# A nanobody against a cold-shock domain protein

The target is a protein containing a cold-shock domain (CSD), a small β-barrel fold known for binding nucleic acids. The site spans strand residues, neighboring loops and the C-terminal tail.

Target sequence: MARMRGTVAYFSEAKGYGFIRPDDGSTQLYVDARSVESGGVFQTLADGERVEFDVTNGRKGPEAVNVTILLL

Starting nanobody (VHH, 125 residues): QVQLVESGGGLVQAGGSLRLSCAASGFTVDNADMAWFRRAPGKEREFVAAISHVLGRIYYADSVKGRFTISRDHAKNTVSLQMNSLRPEDTAVYYCAALLTYYDSSGNIYDEVYWGQGTRVTVSA

Predicted structure:
Amino acid sequence: MARMRGTVAYFSEAKGYGFIRPDDGSTQLYVDARSVESGGVFQTLADGERVEFDVTNGRKGPEAVNVTILLL
Amino acid sequence: QVQLVESGGGLVQAGGSLRLSCAASGFTVDNADMAWFRRAPGKEREFVAAISHVLGRIYYADSVKGRFTISRDHAKNTVSLQMNSLRPEDTAVYYCAALLTYYDSSGNIYDEVYWGQGTRVTVSA
């Protein structure tokens, strides 16, 4: 899968979701908290964080999956 | 120019403590994502701890949670890793890393990762 880069536009731990602004200028992508990689590092995001992710095209449209903080 | 210089490594007995320091120049540590990674002999480099430029959020690898503490000092422009309850498994070369994000006049985004040379930590049984 091709990895994309972006910046977290909004993320709420309480709501369990957020949105990522892709670097290529495309429409913001929904991200579910469960799609943030947990491999012993982290399960949440904060507004403004730089991330890498894959895009999946599901029945609800495109969303970001396998999301990781870029430095990690 | 961006530079990262680690210090504080050494030999310590299991159960002991060490404090690593990373001195940064060429940028302000508060404006970068700062992290510690380690590489044990025969293993790939692994994530240890990070402090994000976003509100100073802190992340730890599960293997070090509760034992290691990352912090930064704006006045000294350093990032530190306090390592407590050390185990032989913590033996590695520890590297400081910084992620800086730049924007050009066309709106392109460039992420640059800078690495220090590393400091060796040896934890004896």

Numbering is sequential along each chain, and residues belong to the binder unless marked as the target's. All structures, and all judgments of whether binding rises, falls or holds, are computed rather than measured. Each mutant is made from and compared with the baseline, the best design so far.

## CDR2 and the target's tail

If we introduce R57M, should we expect the binder to improve?

Result: No, expect a decline. In CDR2, R57 forms a salt bridge with target E13 and rests against target A46. Methionine keeps a long side chain but has no charge, and the mutant cannot be placed reliably on the target. The positive charge probably matters on this acidic surface, and R57 stays.

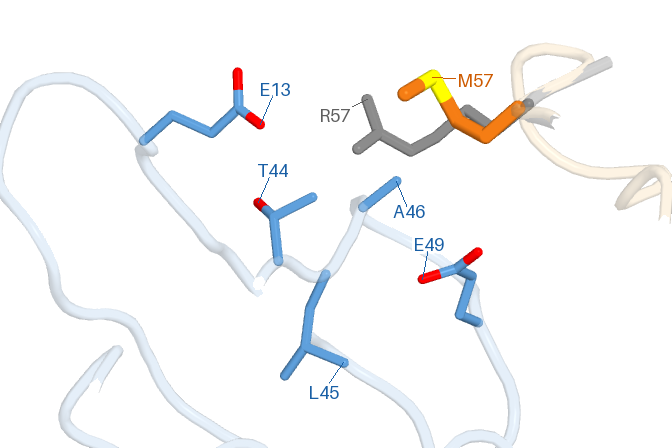
R57M overlaid on the baseline pose, with the old side chain gray, the new one orange and target residues, including E13, A46 and E49, blue. Dashes in these pictures mark polar contacts in a single prediction; the discussion ignores those that don't recur across predictions.

Should we expect D33N+L99M+I109V to boost binding?

Result: Yes, a large boost is predicted, and this becomes the baseline. In CDR1, D33 only leans on target L71, whereas N33 also hydrogen-bonds to the backbone of target L70 and L71. An amide can donate hydrogen bonds, which a carboxylate cannot. In CDR3, M99 adds target L72 to leucine's contacts with target L70 and L71, while V109 keeps target D23 and gains target R50.

The pose also shifts: A35 and F37 meet target L72, F47 leaves target V41 and L72, and R57 now pairs with target E49. No single replacement can be credited.

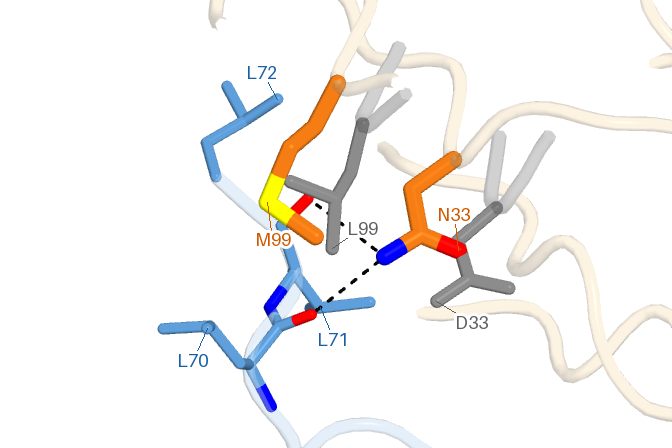
L99M and D33N beside target L70, L71 and L72.

Is N33V+A35I+R57F+M99I an improvement over the baseline?

Result: No, it is a large predicted step backward, with no dependable pose. Valine cannot make N33's side-chain hydrogen bonds, nor phenylalanine R57's salt bridge. Branched isoleucines at 35 and 99 may also fit poorly against target L72.

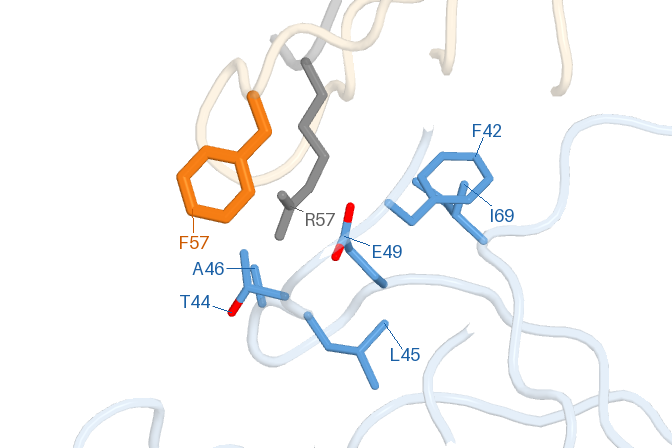
R57F near target T44, E49 and I69.

## The charged patches and the tail's flanks

Does R57D+V109I+D111G help, hurt or do neither?

Result: It is predicted to hurt badly, and no clear binding mode emerges. Aspartate at 57 would face the like charge of target E49, while glycine removes D111's salt bridges to target R5 and R50. Disrupting both charge pairings plausibly matters more than restoring isoleucine at 109.

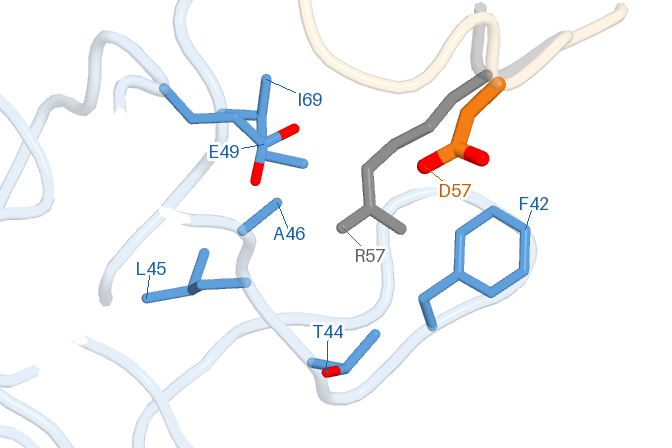
R57D overlaid on the baseline pose near target E49 and I69.

How does V54I+R57G+T101Y+D111T compare with the baseline?

Result: It is expected to underperform by a wide margin, and its placement is uncertain. The same salt bridges are forfeited, this time without reversing a charge. Larger side chains may also crowd V54's contact with target E49 and T101's with target R50.

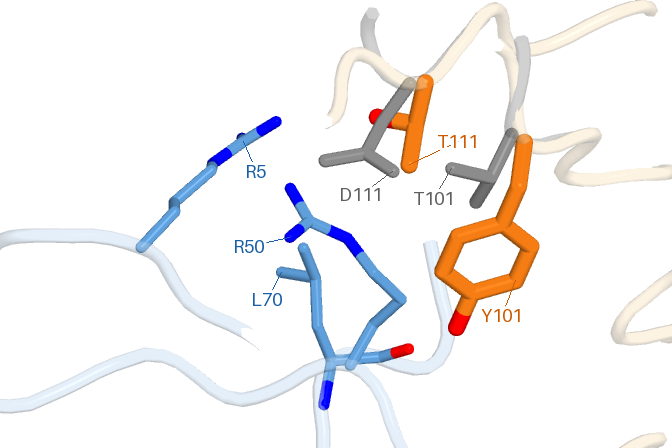
D111T and T101Y overlaid on the baseline pose near target R5, R50 and L70.

Is there any binding penalty from N33W?

Result: Yes, a heavy penalty is predicted, with no convincing complex. This mutant isolates position 33. Tryptophan is probably too bulky to sit where asparagine's compact amide bonds to the backbone of target L70 and L71.

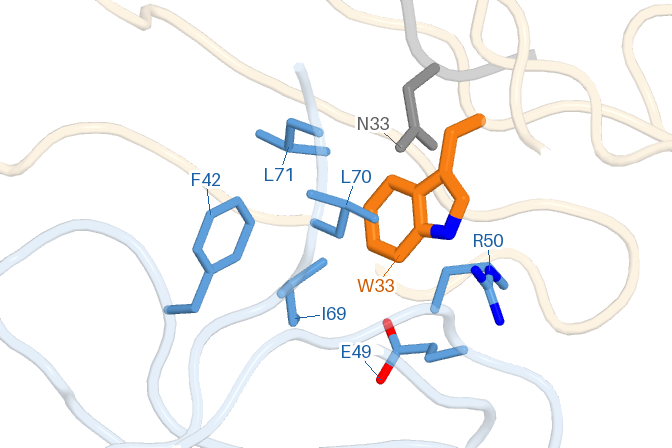
N33W beside target I69, L70 and L71.

If we introduce I58V+A97L+A98Q+V113Y, should we expect improvement?

Result: No, expect a steep decline. In the baseline, A97 and V113 sit against target L72, A98 grazes it, and I58 makes no lasting contact. Enlarging three neighbors of the terminal leucine may leave it no room, though there is no reliable pose to confirm this.

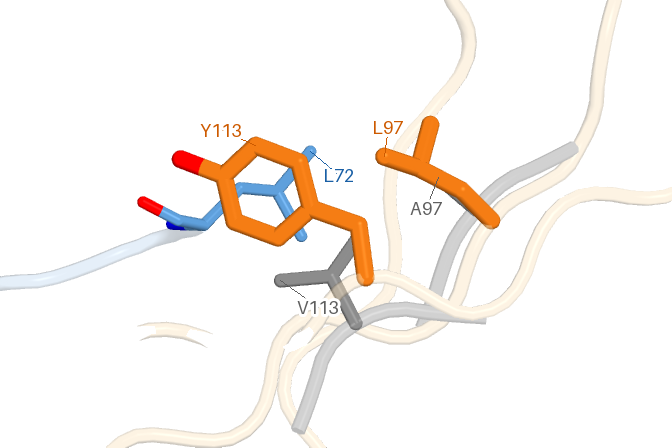
V113Y and A97L overlaid on the baseline pose around target L72.

Should we expect L55I+A98N+T101Y to boost binding?

Result: No, expect a sharp drop, with the pose unresolved. The replacements alter the residues facing target A46, L72 and R50, respectively. T101Y and a larger residue at 98 each recur from earlier losing mutants, suggesting limited space in CDR3, but neither is tested alone.

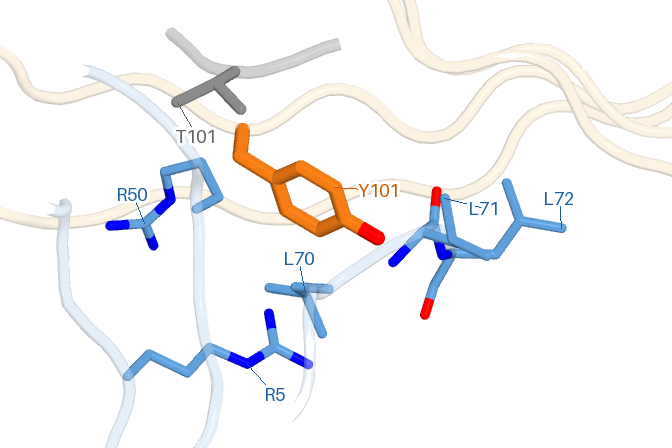
T101Y overlaid on the baseline pose near target R5, R50 and L70.

## CDR2 and the interface rim

Is S52T an improvement over the baseline?

Result: Yes, an improvement is predicted, and T52 is carried forward. S52 only brushes target L71. Threonine brushes both target I69 and L71, and framework F47 gains contact with target L71. The added methyl group may fill a small gap beside these nonpolar residues.

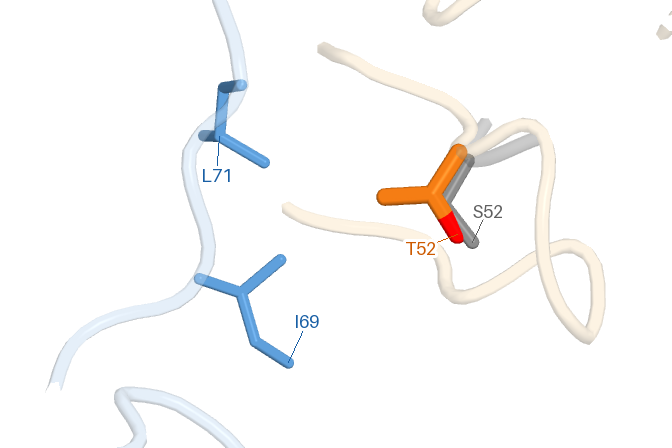
S52T beside target I69 and L71.

Is H53S+L55A+Y103T+N108Y helpful, harmful or neutral?

Result: It is predicted to help, and all four replacements join the baseline. Position 53 has no stable contact before or after. A55 trades leucine's packing on target A46 for light touches on target A46 and E49. T103 loses tyrosine's faint contact with target T7, while Y108 newly skims target D23 and D24.

The clearer gains lie elsewhere: V54 meets target G48, T101 hydrogen-bonds to target R50, and V109 forms a backbone-to-backbone hydrogen bond with target D23. Reshaping the rim may let both loops settle closer.

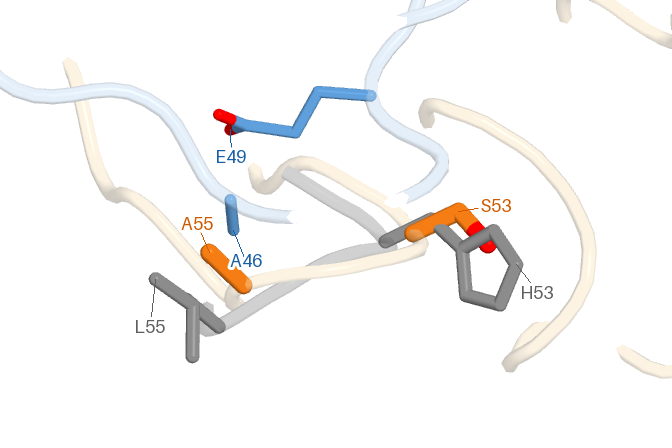
L55A and H53S with target A46 and E49.

How does T52I+V54K+A97L+D111Y fare against the baseline?

Result: It is expected to fall far short, and no trustworthy pose is found. Tyrosine cannot replace D111's charge between target R5 and R50. The other replacements add bulk near target I69 and L71 (position 52), G48 and E49 (54), and L72 (97), possibly compounding the loss.

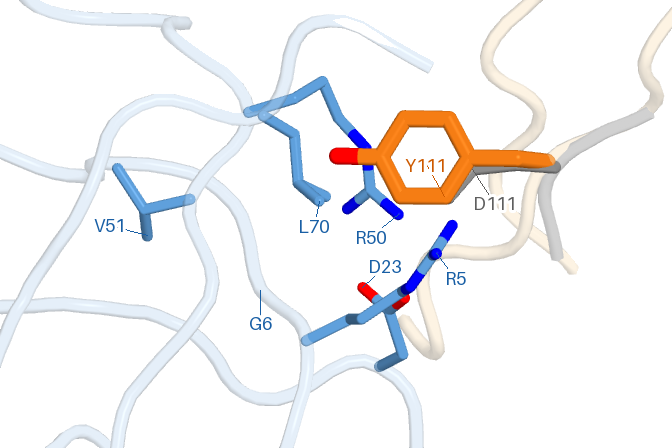
D111Y overlaid on the baseline pose near target R5, D23 and R50.

Does V54L+R57Y+M99L+D111Q carry a binding penalty?

Result: Yes, a large one is predicted, leaving the pose in doubt. By now R57 hydrogen-bonds to the backbone of target T44, besides pairing with target E49 and lying against target I69. Tyrosine and glutamine are polar but cannot form salt bridges, which probably outweighs the conservative replacements at 54 and 99.

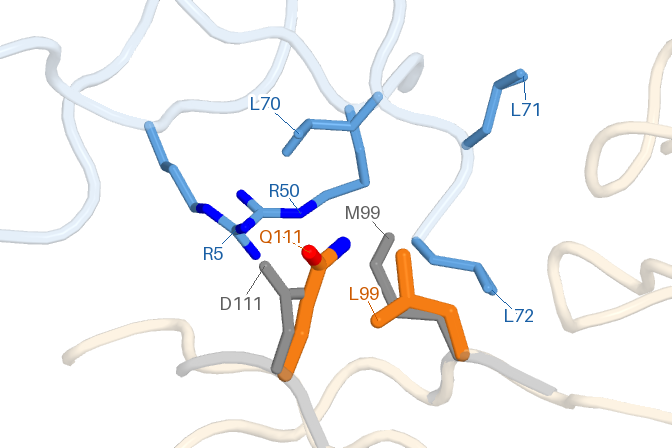
M99L and D111Q overlaid on the baseline pose near target R5, R50, L70 and L72.

If we introduce T52N, should we expect a better binder?

Result: No, expect a much worse one. Asparagine exchanges threonine's light contacts with target I69 and L71 for a hydrogen bond to target E49, and T101 loses its bond to target R50. The larger, more polar amide may suit these nonpolar neighbors poorly. A new hydrogen bond need not be a net gain.

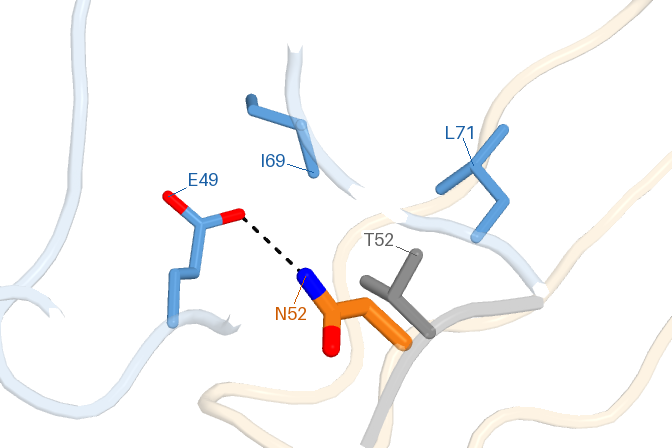
T52N beside target E49, I69 and L71.

## CDR1 and its neighbors

Should we expect T28S to boost binding?

Result: No, expect essentially no change, so the baseline stays. Neither residue contacts the target consistently. The hydrogen bond from T101 to target R50 disappears here too, so its loss alone is unlikely to explain the T52N result.

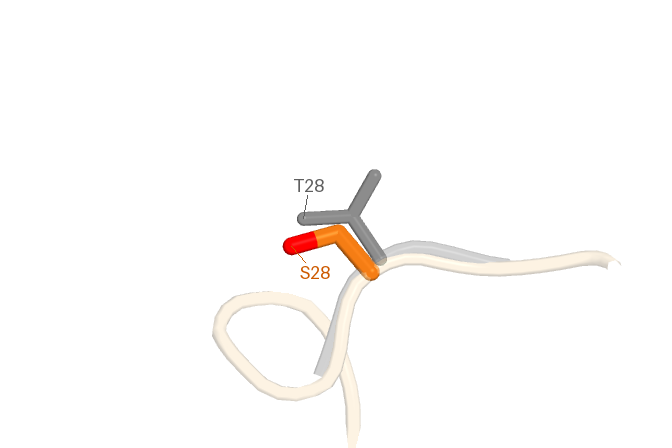
T28S, with no target residue close enough to draw.

Does N33I+A35E+R57L+T101D improve on the baseline?

Result: No, it is a major predicted setback, without a credible pose. Nonpolar side chains cannot supply the polar bonds of N33 and R57, and E35 would put a charge against the side chain of target L72. Any attraction between D101 and target R50 evidently fails to compensate.

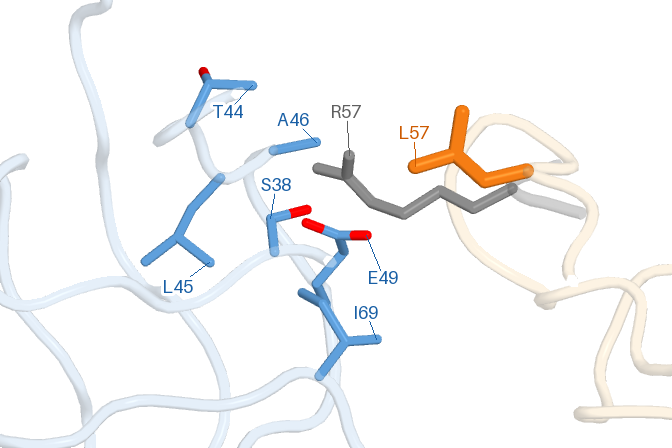
R57L overlaid on the baseline pose near target T44, E49 and I69.

Does N33M+Y59L+M99W help, hurt or change nothing?

Result: It is predicted to hurt severely, and the complex is poorly defined. Methionine lacks N33's amide, leucine removes the Y59 ring from target L71, and tryptophan may overfill M99's space by target L70 and L72. Their separate costs are unknown.

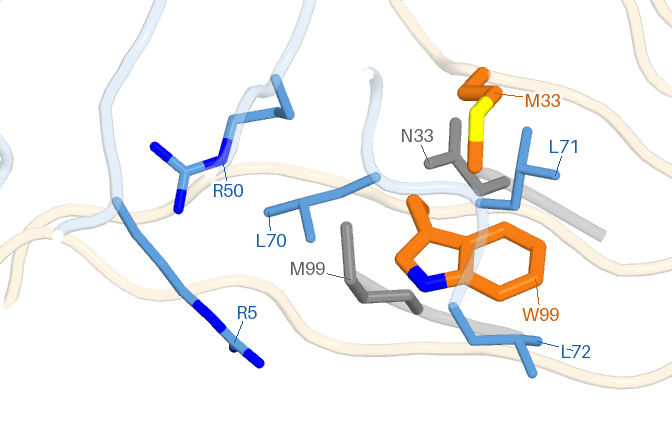
N33M and M99W near target L70, L71 and L72.

## The whole interface

The best design carries D33N+S52T+H53S+L55A+L99M+Y103T+N108Y+I109V. Its interface is modelled with confidence, and it is predicted to bind far better than the starting nanobody.

Final sequence: QVQLVESGGGLVQAGGSLRLSCAASGFTVDNANMAWFRRAPGKEREFVAAITSVAGRIYYADSVKGRFTISRDHAKNTVSLQMNSLRPEDTAVYYCAAMLTYTDSSGYVYDEVYWGQGTRVTVSA

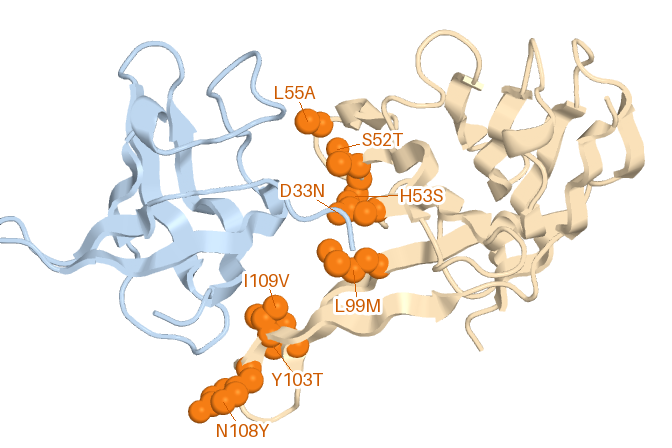
The final complex, with the target pale blue, the binder pale orange and side chains that differ from the start as orange spheres.

The predictions favor a snug, mostly nonpolar cradle for the target's terminal leucines. F47, A50 and Y59 meet target L71, while A35, F37 and V113 meet target L72, and flexible M99 spans target L70 and L72. A small amide at 33 holds the tail's backbone, and threonine is preferred to serine or asparagine at 52.

Around this cradle they favor complementary charges: arginine at 57 for target E49, and aspartate at 111 for target R5 and R50, although D111 is never replaced alone. Compact V54, T101 and V109 complete the rim.

The replacements to avoid are those that remove either charge, take away the amide at 33, or add bulk around the tail. Peripheral positions such as 28, 53, 103 and 108 appear to offer more freedom.